User: The target is RNA 3'-terminal-phosphate cyclase (ATP) from Pseudomonadota, possibly just one domain of it: MIRIDGSFGEGGGQIVRTALALSCITGKSFEIYNIRKGRKKPGLRPQHLTGVRAAKAISGAVVKGDALDSTKLSFSPGKVRGGNIASMYRS

The starting binder is a nanobody: EVKLVESGGGLVQPGGSLRLSCAASGSLSSWLLVGWYRQTPGKQRDLVADILIDGLTKYGDSVKGRFTISRDNTKNTVYLQMNSLKPEDTAVYYCYGIRVGSGNYWGQGTQVTVSS

Co-folded model of the target and the binder:
Amino acid sequence: MIRIDGSFGEGGGQIVRTALALSCITGKSFEIYNIRKGRKKPGLRPQHLTGVRAAKAISGAVVKGDALDSTKLSFSPGKVRGGNIASMYRS
Amino acid sequence: EVKLVESGGGLVQPGGSLRLSCAASGSLSSWLLVGWYRQTPGKQRDLVADILIDGLTKYGDSVKGRFTISRDNTKNTVYLQMNSLKPEDTAVYYCYGIRVGSGNYWGQGTQVTVSS
């Protein structure tokens, strides 16, 4: 389990998107905590949830914390099912 | 000690170029990602560019076409070539990485100032 402190990259959800892409590429499980801790509305916003759900669909992942306002997300990929990881990462 | 060390920042005129370096501890194969964020006073850190272990790259919209991220595995170093620099590129540039079996790490930052 690779643990990512999501508080220091205050570019919104970029750290979340990056971890999801790396998880799909490497098959490694990620836990992201303190998601957007310093923001007025901390945690996952709708646009971040869209990315999590896309990554879940592509990889068959077991996901915890994929809810609005969640400050912690656990993502454990299954087998990547032919999704376009590059497109997901760059979106 | 696991760390990322930036170098290459400085003062440059608009239209000029700089190359930043990020020296990563150990082999780059131990780093799932290395990249660059930047921060101006009072603002959040924004993604500039990163490169994943498989070579996939991503750029912030404001730097596409002007900046290029690359890596040299023999030197365990990631570079940011910054061309056509503008005053709005003035910021502290931080190296950022995600290491296998550990987590994420930030460098101490290097100042880039674009001013005439």

Where do they meet?

Reply: The site includes a helical surface of the target, with T18, L22, I25, A86, Y89 and R90, the loop residue K28, and a stretch of strand and loop from I2 to E10. The binder's CDR1 rests against target L22, while CDR2 spans L22, I25 and the area around Y89. CDR3 reaches target I4, D5 and L22, and the framework meets F8, G9, E10 and Q14.

Numbering runs sequentially along each chain and follows no antibody scheme. All the structures and outcomes here are predictions from a model, with no experimental test behind them.

User: What does L32->S do in the binder's CDR1?

Reply: Predicted affinity decreases sharply. Binder L32 lies against target L22, and with serine there the model cannot place the nanobody reliably. A small polar side chain probably cannot replace that hydrophobic contact. The starting design remains the parent sequence, meaning the best so far and the base for each new swap.

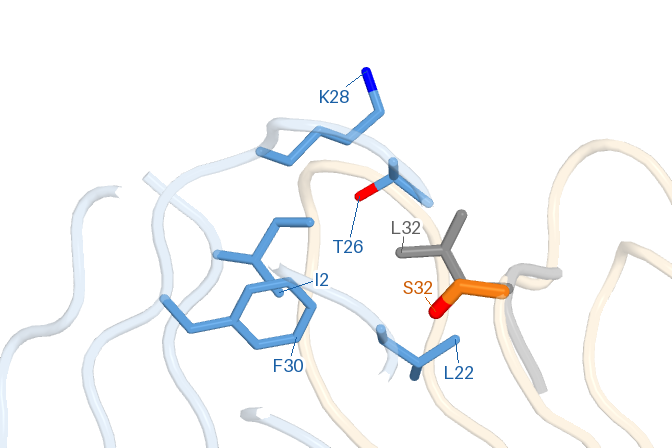
L32->S is overlaid on the parent's pose near target L22, T26 and F30, with the old side chain gray, the new one orange and target residues blue. Here and below, any dashes link polar atoms that lie close in one sampled model; the text goes by what most predictions agree on, which may be fewer bonds.

User: What about D50->Y in CDR2?

Reply: The calculation strongly disfavors it. Binder D50 forms a hydrogen bond with target Y89, whereas the tyrosine design has no dependable pose. The ring may be too bulky for a position where a short polar group fits.

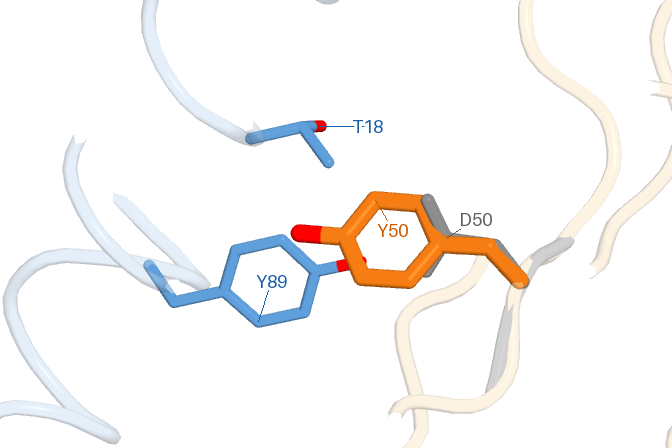
D50->Y is overlaid on the parent's pose beside target T18 and Y89.

User: And D54->S together with V100->E?

Reply: The modelled interaction gets much stronger, and this design becomes the parent sequence. In CDR2, S54 keeps the contact that D54 makes with target I25. In CDR3, V100 only grazes target K28, but E100 lies against it and forms a salt bridge. Binder Y96 and N104 also gain contacts with target F8. Pairing opposite charges plausibly helps, as might removing a charge beside the nonpolar I25, but this design cannot separate the two effects.

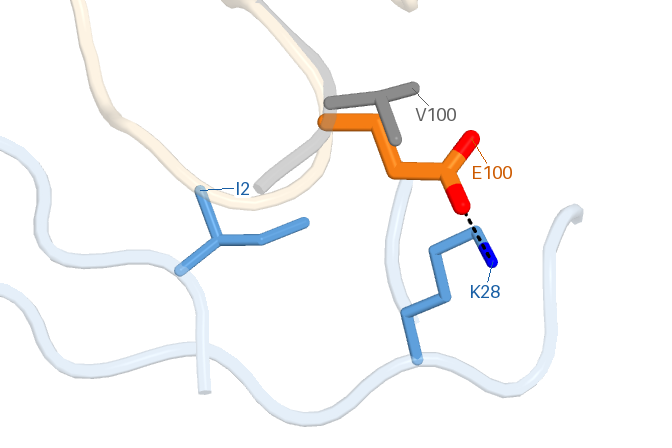
V100->E is shown with target I2 and K28.

User: How does L33->I with L56->F fare?

Reply: Computed binding goes down a long way, so neither swap is kept. In CDR1, I33 touches target L22 just as leucine does. In CDR2, L56 sits against target A86 and Y89, while F56 keeps A86 and trades Y89 for I25. Binder R45 also picks up target G9. Losing the Y89 contact may matter, though either swap could be responsible.

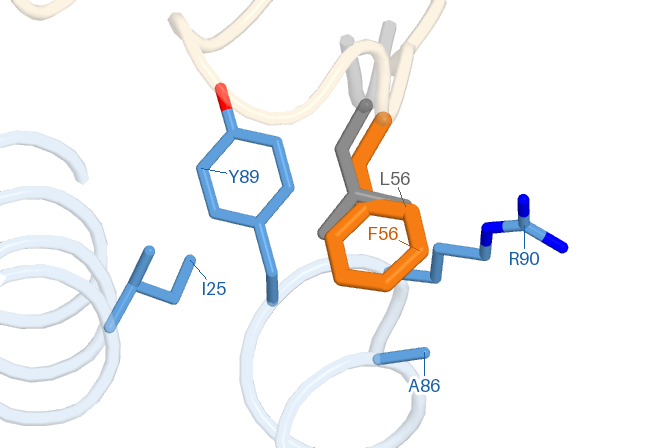
L56->F is shown among target I25, A86, Y89 and R90.

User: What happens with L52->K and G103->S?

Reply: This design is far less likely to bind, by the model. In the parent sequence, CDR2's L52 contacts target L22 and Y89, and CDR3's G103 skims target I2, R3 and I4. With both swaps, no reliable pose emerges. A charge in a hydrophobic patch could be the trouble, and so could a side chain where glycine has none.

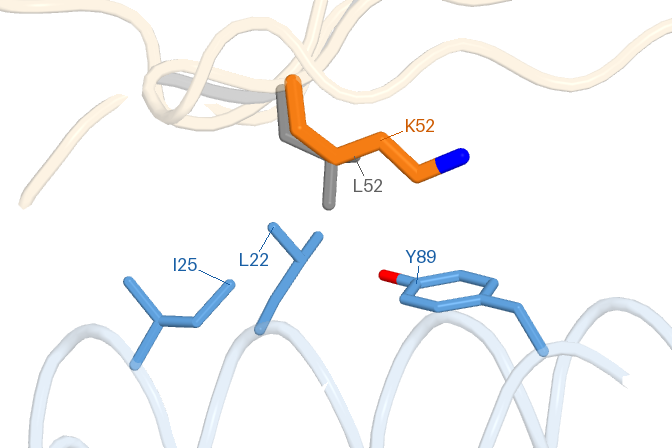
L52->K is shown with target L22, I25 and Y89.

User: What about L56->V alone?

Reply: The modelled interaction gets much weaker. Valine still touches target A86 and Y89, and the only contact lost is elsewhere, the packing of binder N104 against target D5. That hardly explains so large a drop, although the shorter, beta-branched valine may fill the space less well than leucine.

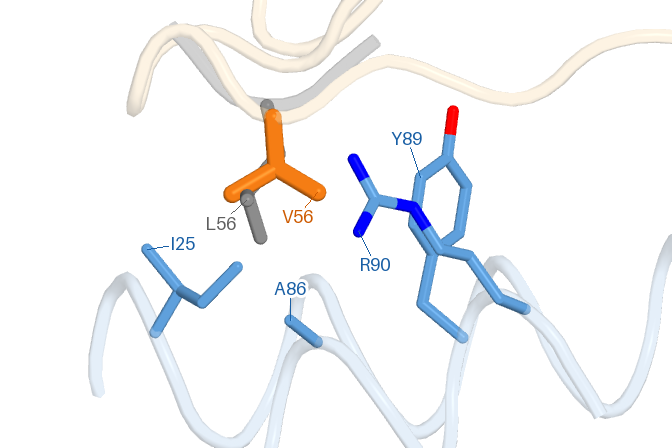
L56->V is shown with target I25, A86, Y89 and R90.

User: And L56->K paired with Y96->L?

Reply: Predicted affinity decreases steeply. The parent sequence has L56 against target A86 and Y89, and CDR3's Y96 against target F8, but the model finds no convincing placement for the new design. One swap puts a charge on a largely nonpolar surface and the other removes an aromatic pairing, so both are plausible causes.

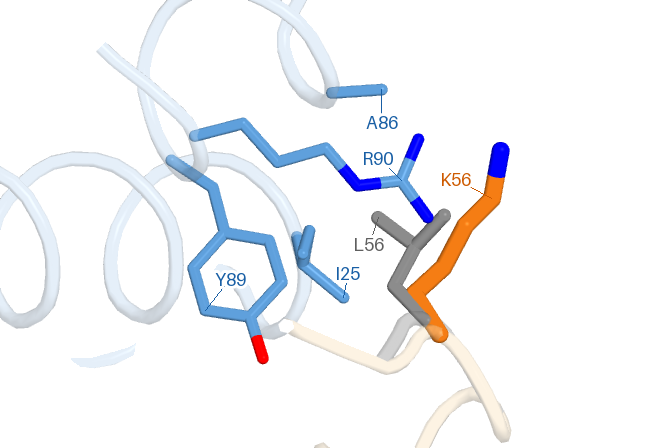
L56->K is overlaid on the parent's pose near target I25, A86, Y89 and R90.

User: What comes of D50->S with S102->R?

Reply: The pair is heavily disfavored by the calculation. S50 retains the hydrogen bonding of D50 to target Y89 but no longer packs against it. In CDR3, S102 brushes target I2 and R3, whereas R102 finds no lasting partner. Binder K58 also loses hydrogen bonding to target T18 and some to Y89, and ends up near the positive target R17. The aspartate may help hold that lysine in place, though the swaps are not separated here.

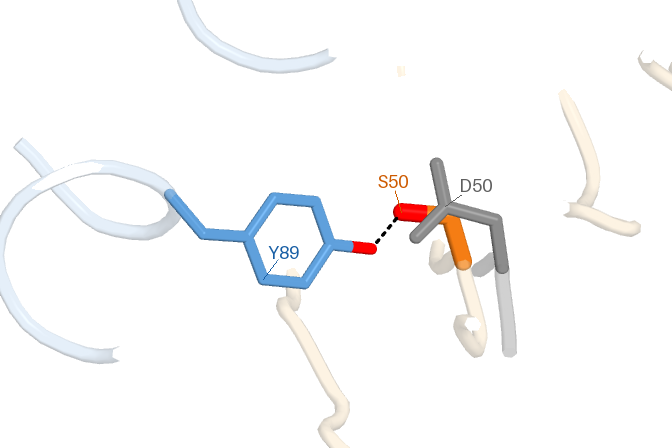
D50->S is shown beside target Y89.

User: How about G103->E?

Reply: Computed binding drops sharply. Binder G103 makes only glancing contact with the target strand at I2, R3 and I4, and glutamate leaves the complex without a trustworthy pose. There may be little room for a side chain, or CDR3 may need a backbone shape that glycine adopts easily.

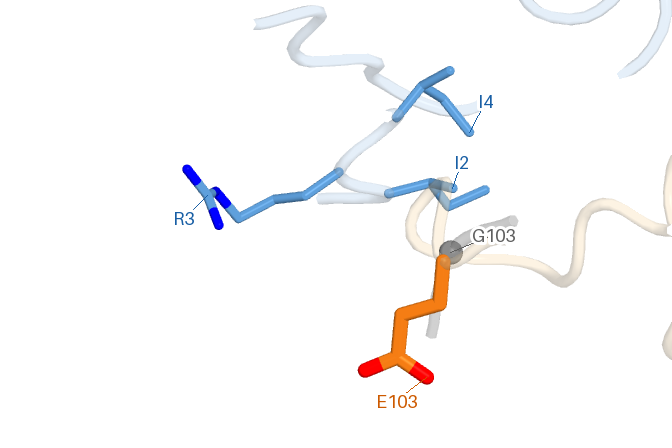
G103->E is overlaid on the parent's pose next to target I2, R3 and I4.

User: What does R99->H do in CDR3?

Reply: Predicted affinity increases, and H99 joins S54 and E100 in the parent sequence. Both arginine and histidine merely graze target I2. Binder E100 stops packing against target K28 but keeps the salt bridge. The contacts do not explain the gain.

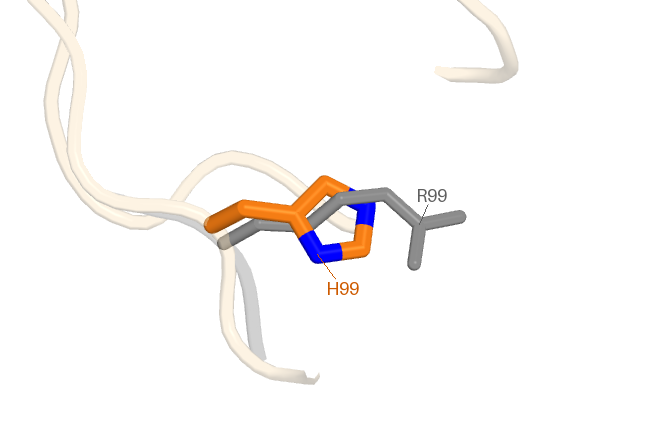
R99->H is shown with no target residue close enough to draw.

User: And L52->A?

Reply: Computed binding stays about level, and the parent sequence keeps leucine. Alanine holds on to target Y89 but no longer reaches L22. Around it, binder L32 shifts from target L22 to K28, binder L33 gains target Y89, and binder D50 loses part of its contact with that tyrosine. The full leucine side chain seems dispensable, perhaps because its neighbors adjust.

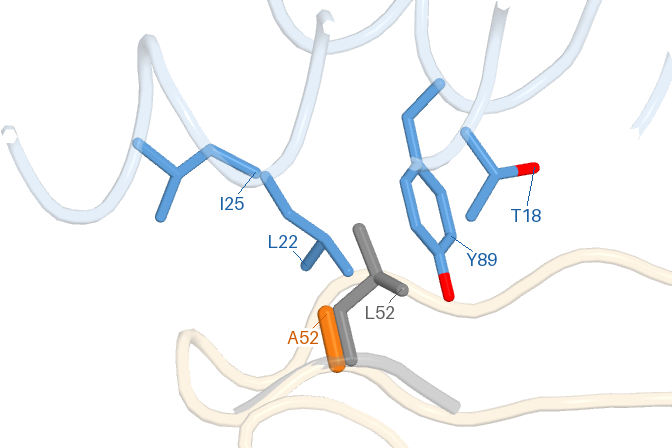
L52->A is shown with target T18, L22, I25 and Y89.

User: What about L52->R?

Reply: By the model, binding becomes much less likely. Where leucine sits against target L22 and Y89, arginine only skims T18, A21 and L22. Binder D50 loses both its hydrogen bonding and its packing with target Y89, while binder L32 gains target K28. Since alanine is tolerated, the likely problem is the arrival of a long, charged side chain.

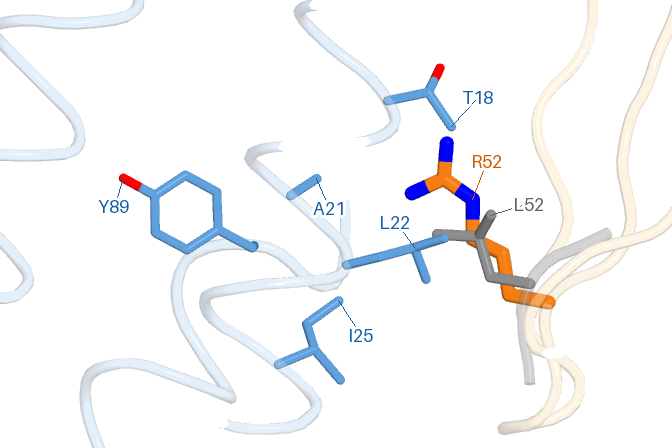
L52->R is shown with target T18, A21, L22, I25 and Y89.

User: How does L33->M with E100->S compare?

Reply: The modelled interaction gets weaker. Binder position 33 moves from target L22 to T18, and S100 gives up the salt bridge to target K28 for a faint touch on I2. Binder Y96 gains target I15, while binder Y37 loses target G9. The missing charge pair is a reasonable suspect, but methionine may contribute too.

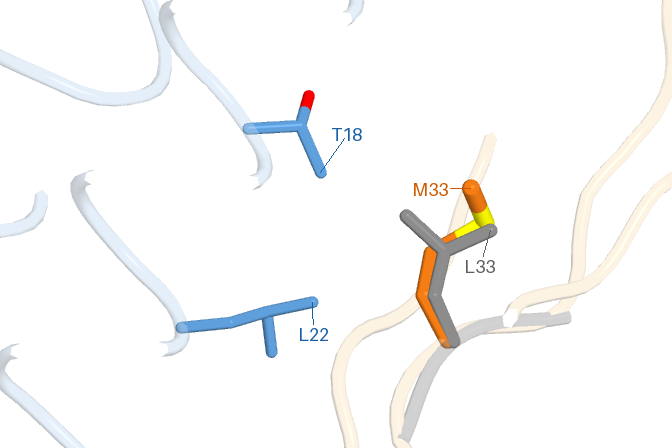
L33->M is shown beside target T18 and L22.

User: What does L52->K do by itself?

Reply: It is strongly disfavored by the calculation. Lysine keeps leucine's contact with target L22 but loses Y89, and binder D50 loses its hydrogen bonding to Y89 as well. New contacts elsewhere, including binder I98 with target L22, do not make up the difference. Lysine is therefore costly even without G103->S. Like arginine, it may disturb the neighboring D50 through its positive charge.

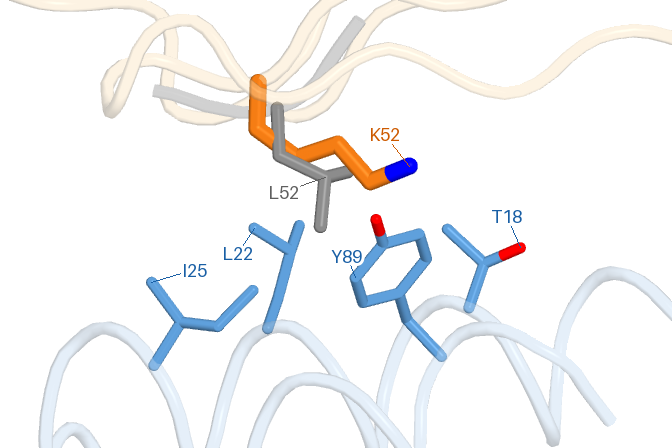
L52->K is shown among target T18, L22, I25 and Y89.

User: And H99->Y with N104->T, both in CDR3?

Reply: There is a large decrease in predicted affinity. H99 brushes target I2, while Y99 has no consistent contact. N104 lies against target I4, D5 and F8 and hydrogen bonds to the D5 backbone, but T104 keeps only I4 and F8. Binder Y37 and E100 gain packing with target E10 and K28, respectively. Asparagine's amide may reach a backbone partner that threonine cannot, though the tyrosine could share the blame.

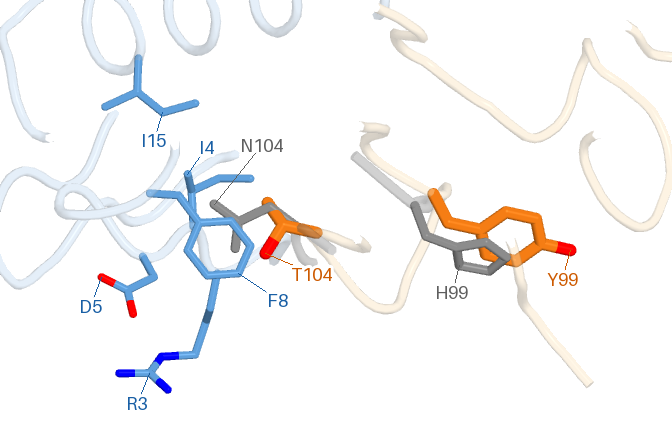
N104->T and H99->Y are shown with target R3, I4, D5, F8 and I15.

User: What happens with L32->T?

Reply: Computed binding goes far down. Leucine's contact with target L22 gives way to a complex that the model cannot settle on. Threonine and serine behave alike here, which suggests that this position needs a larger, hydrophobic side chain.

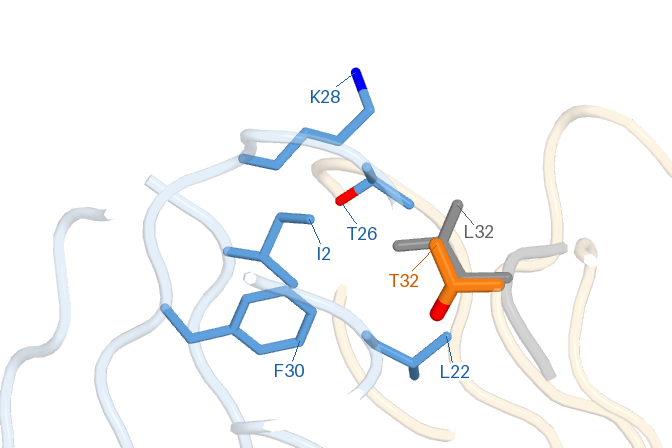
L32->T is overlaid on the parent's pose near target L22, T26 and F30.

User: How about Y105->T in CDR3?

Reply: Predicted affinity is essentially unchanged, and the swap is not carried forward. Tyrosine and threonine each make only marginal contact with target F8, so this ring appears to add little to the interface.

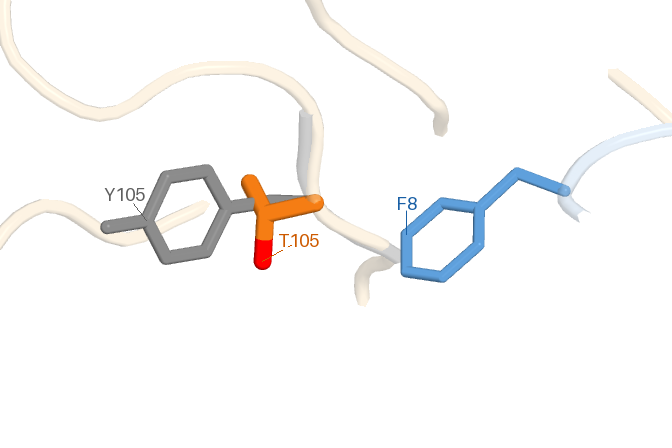
Y105->T is shown next to target F8.

User: What about L33->V with T57->K?

Reply: The design is less likely to bind, by the model. V33 keeps target L22 and adds T18. In CDR2, T57 makes a backbone hydrogen bond to target R90, which K57 scarcely touches. Binder D50 and K58 also lose some hydrogen bonding, despite new contacts elsewhere such as binder Q44 with target R39. Repulsion between the new lysine and target R90 is possible, but valine's share is unknown.

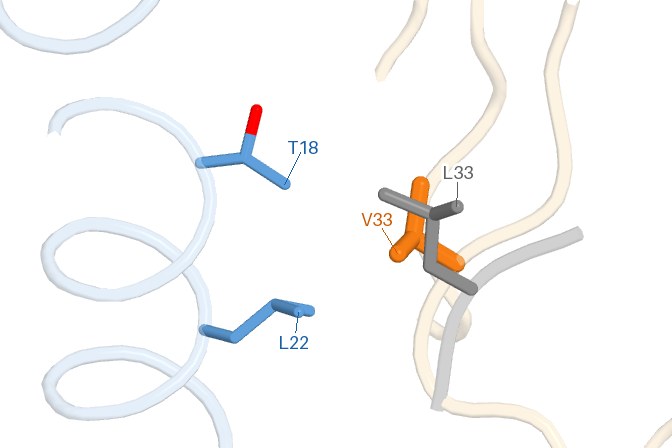
L33->V is shown with target T18 and L22.

User: And I53->L in CDR2?

Reply: The modelled interaction weakens, so the parent sequence stands. I53 lightly touches target T26, whereas leucine has no stable contact, and neighboring binder S54 loses target I25. The change in branching may shift the loop.

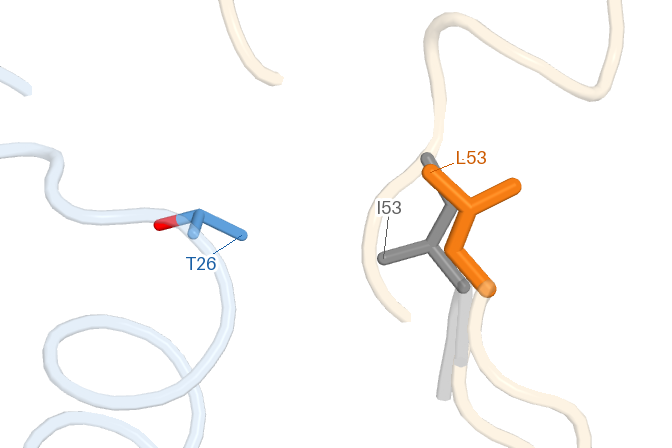
I53->L is shown near target T26.

User: Which design comes out best overall?

Reply: The one carrying D54->S, R99->H and V100->E, whose predicted affinity is far above that of the starting nanobody: EVKLVESGGGLVQPGGSLRLSCAASGSLSSWLLVGWYRQTPGKQRDLVADILISGLTKYGDSVKGRFTISRDNTKNTVYLQMNSLKPEDTAVYYCYGIHEGSGNYWGQGTQVTVSS

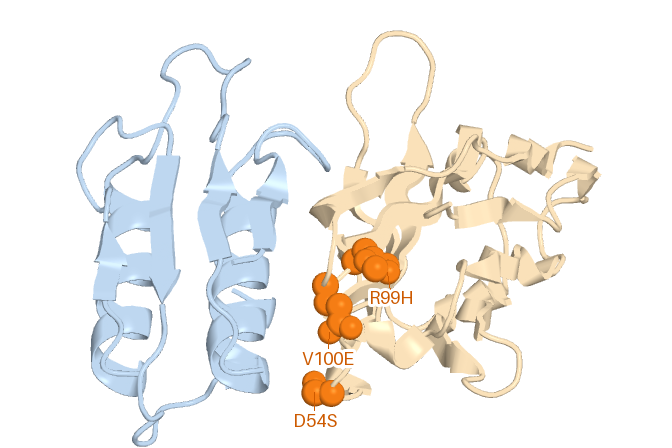
The whole final complex is shown with the target pale blue, the binder pale orange and the changed side chains S54, H99 and E100 as orange spheres.

User: What does this target want from a binder?

Reply: The predictions favor hydrophobic side chains over the target's helices, especially binder L32 on target L22 and binder L56 on target A86 and Y89. Small polar residues at 32 are disfavored, as is even valine at 56. Binder L33 also covers target L22, though it is only ever changed alongside another position. Position 52 accepts leucine or alanine, but not lysine or arginine.

Around that patch, the model favors specific polar contacts: binder D50 with target Y89, supported by K58 and T57 near Y89 and R90, and binder E100 with target K28. The evidence for E100 and S54 comes only from paired swaps. Along the target's strand and loop, the best design has binder N104 bonded to the D5 backbone and the aromatic binder residues Y96 and W106 against F8.

Binder positions with little contact can still matter. The calculation prefers glycine to glutamate at 103, histidine to arginine at 99 and isoleucine to leucine at 53, while 105 tolerates threonine. Above all, the predictions favor keeping the hydrophobic patch covered and avoiding extra bulk at 50 or positive charge at 52, beside target Y89.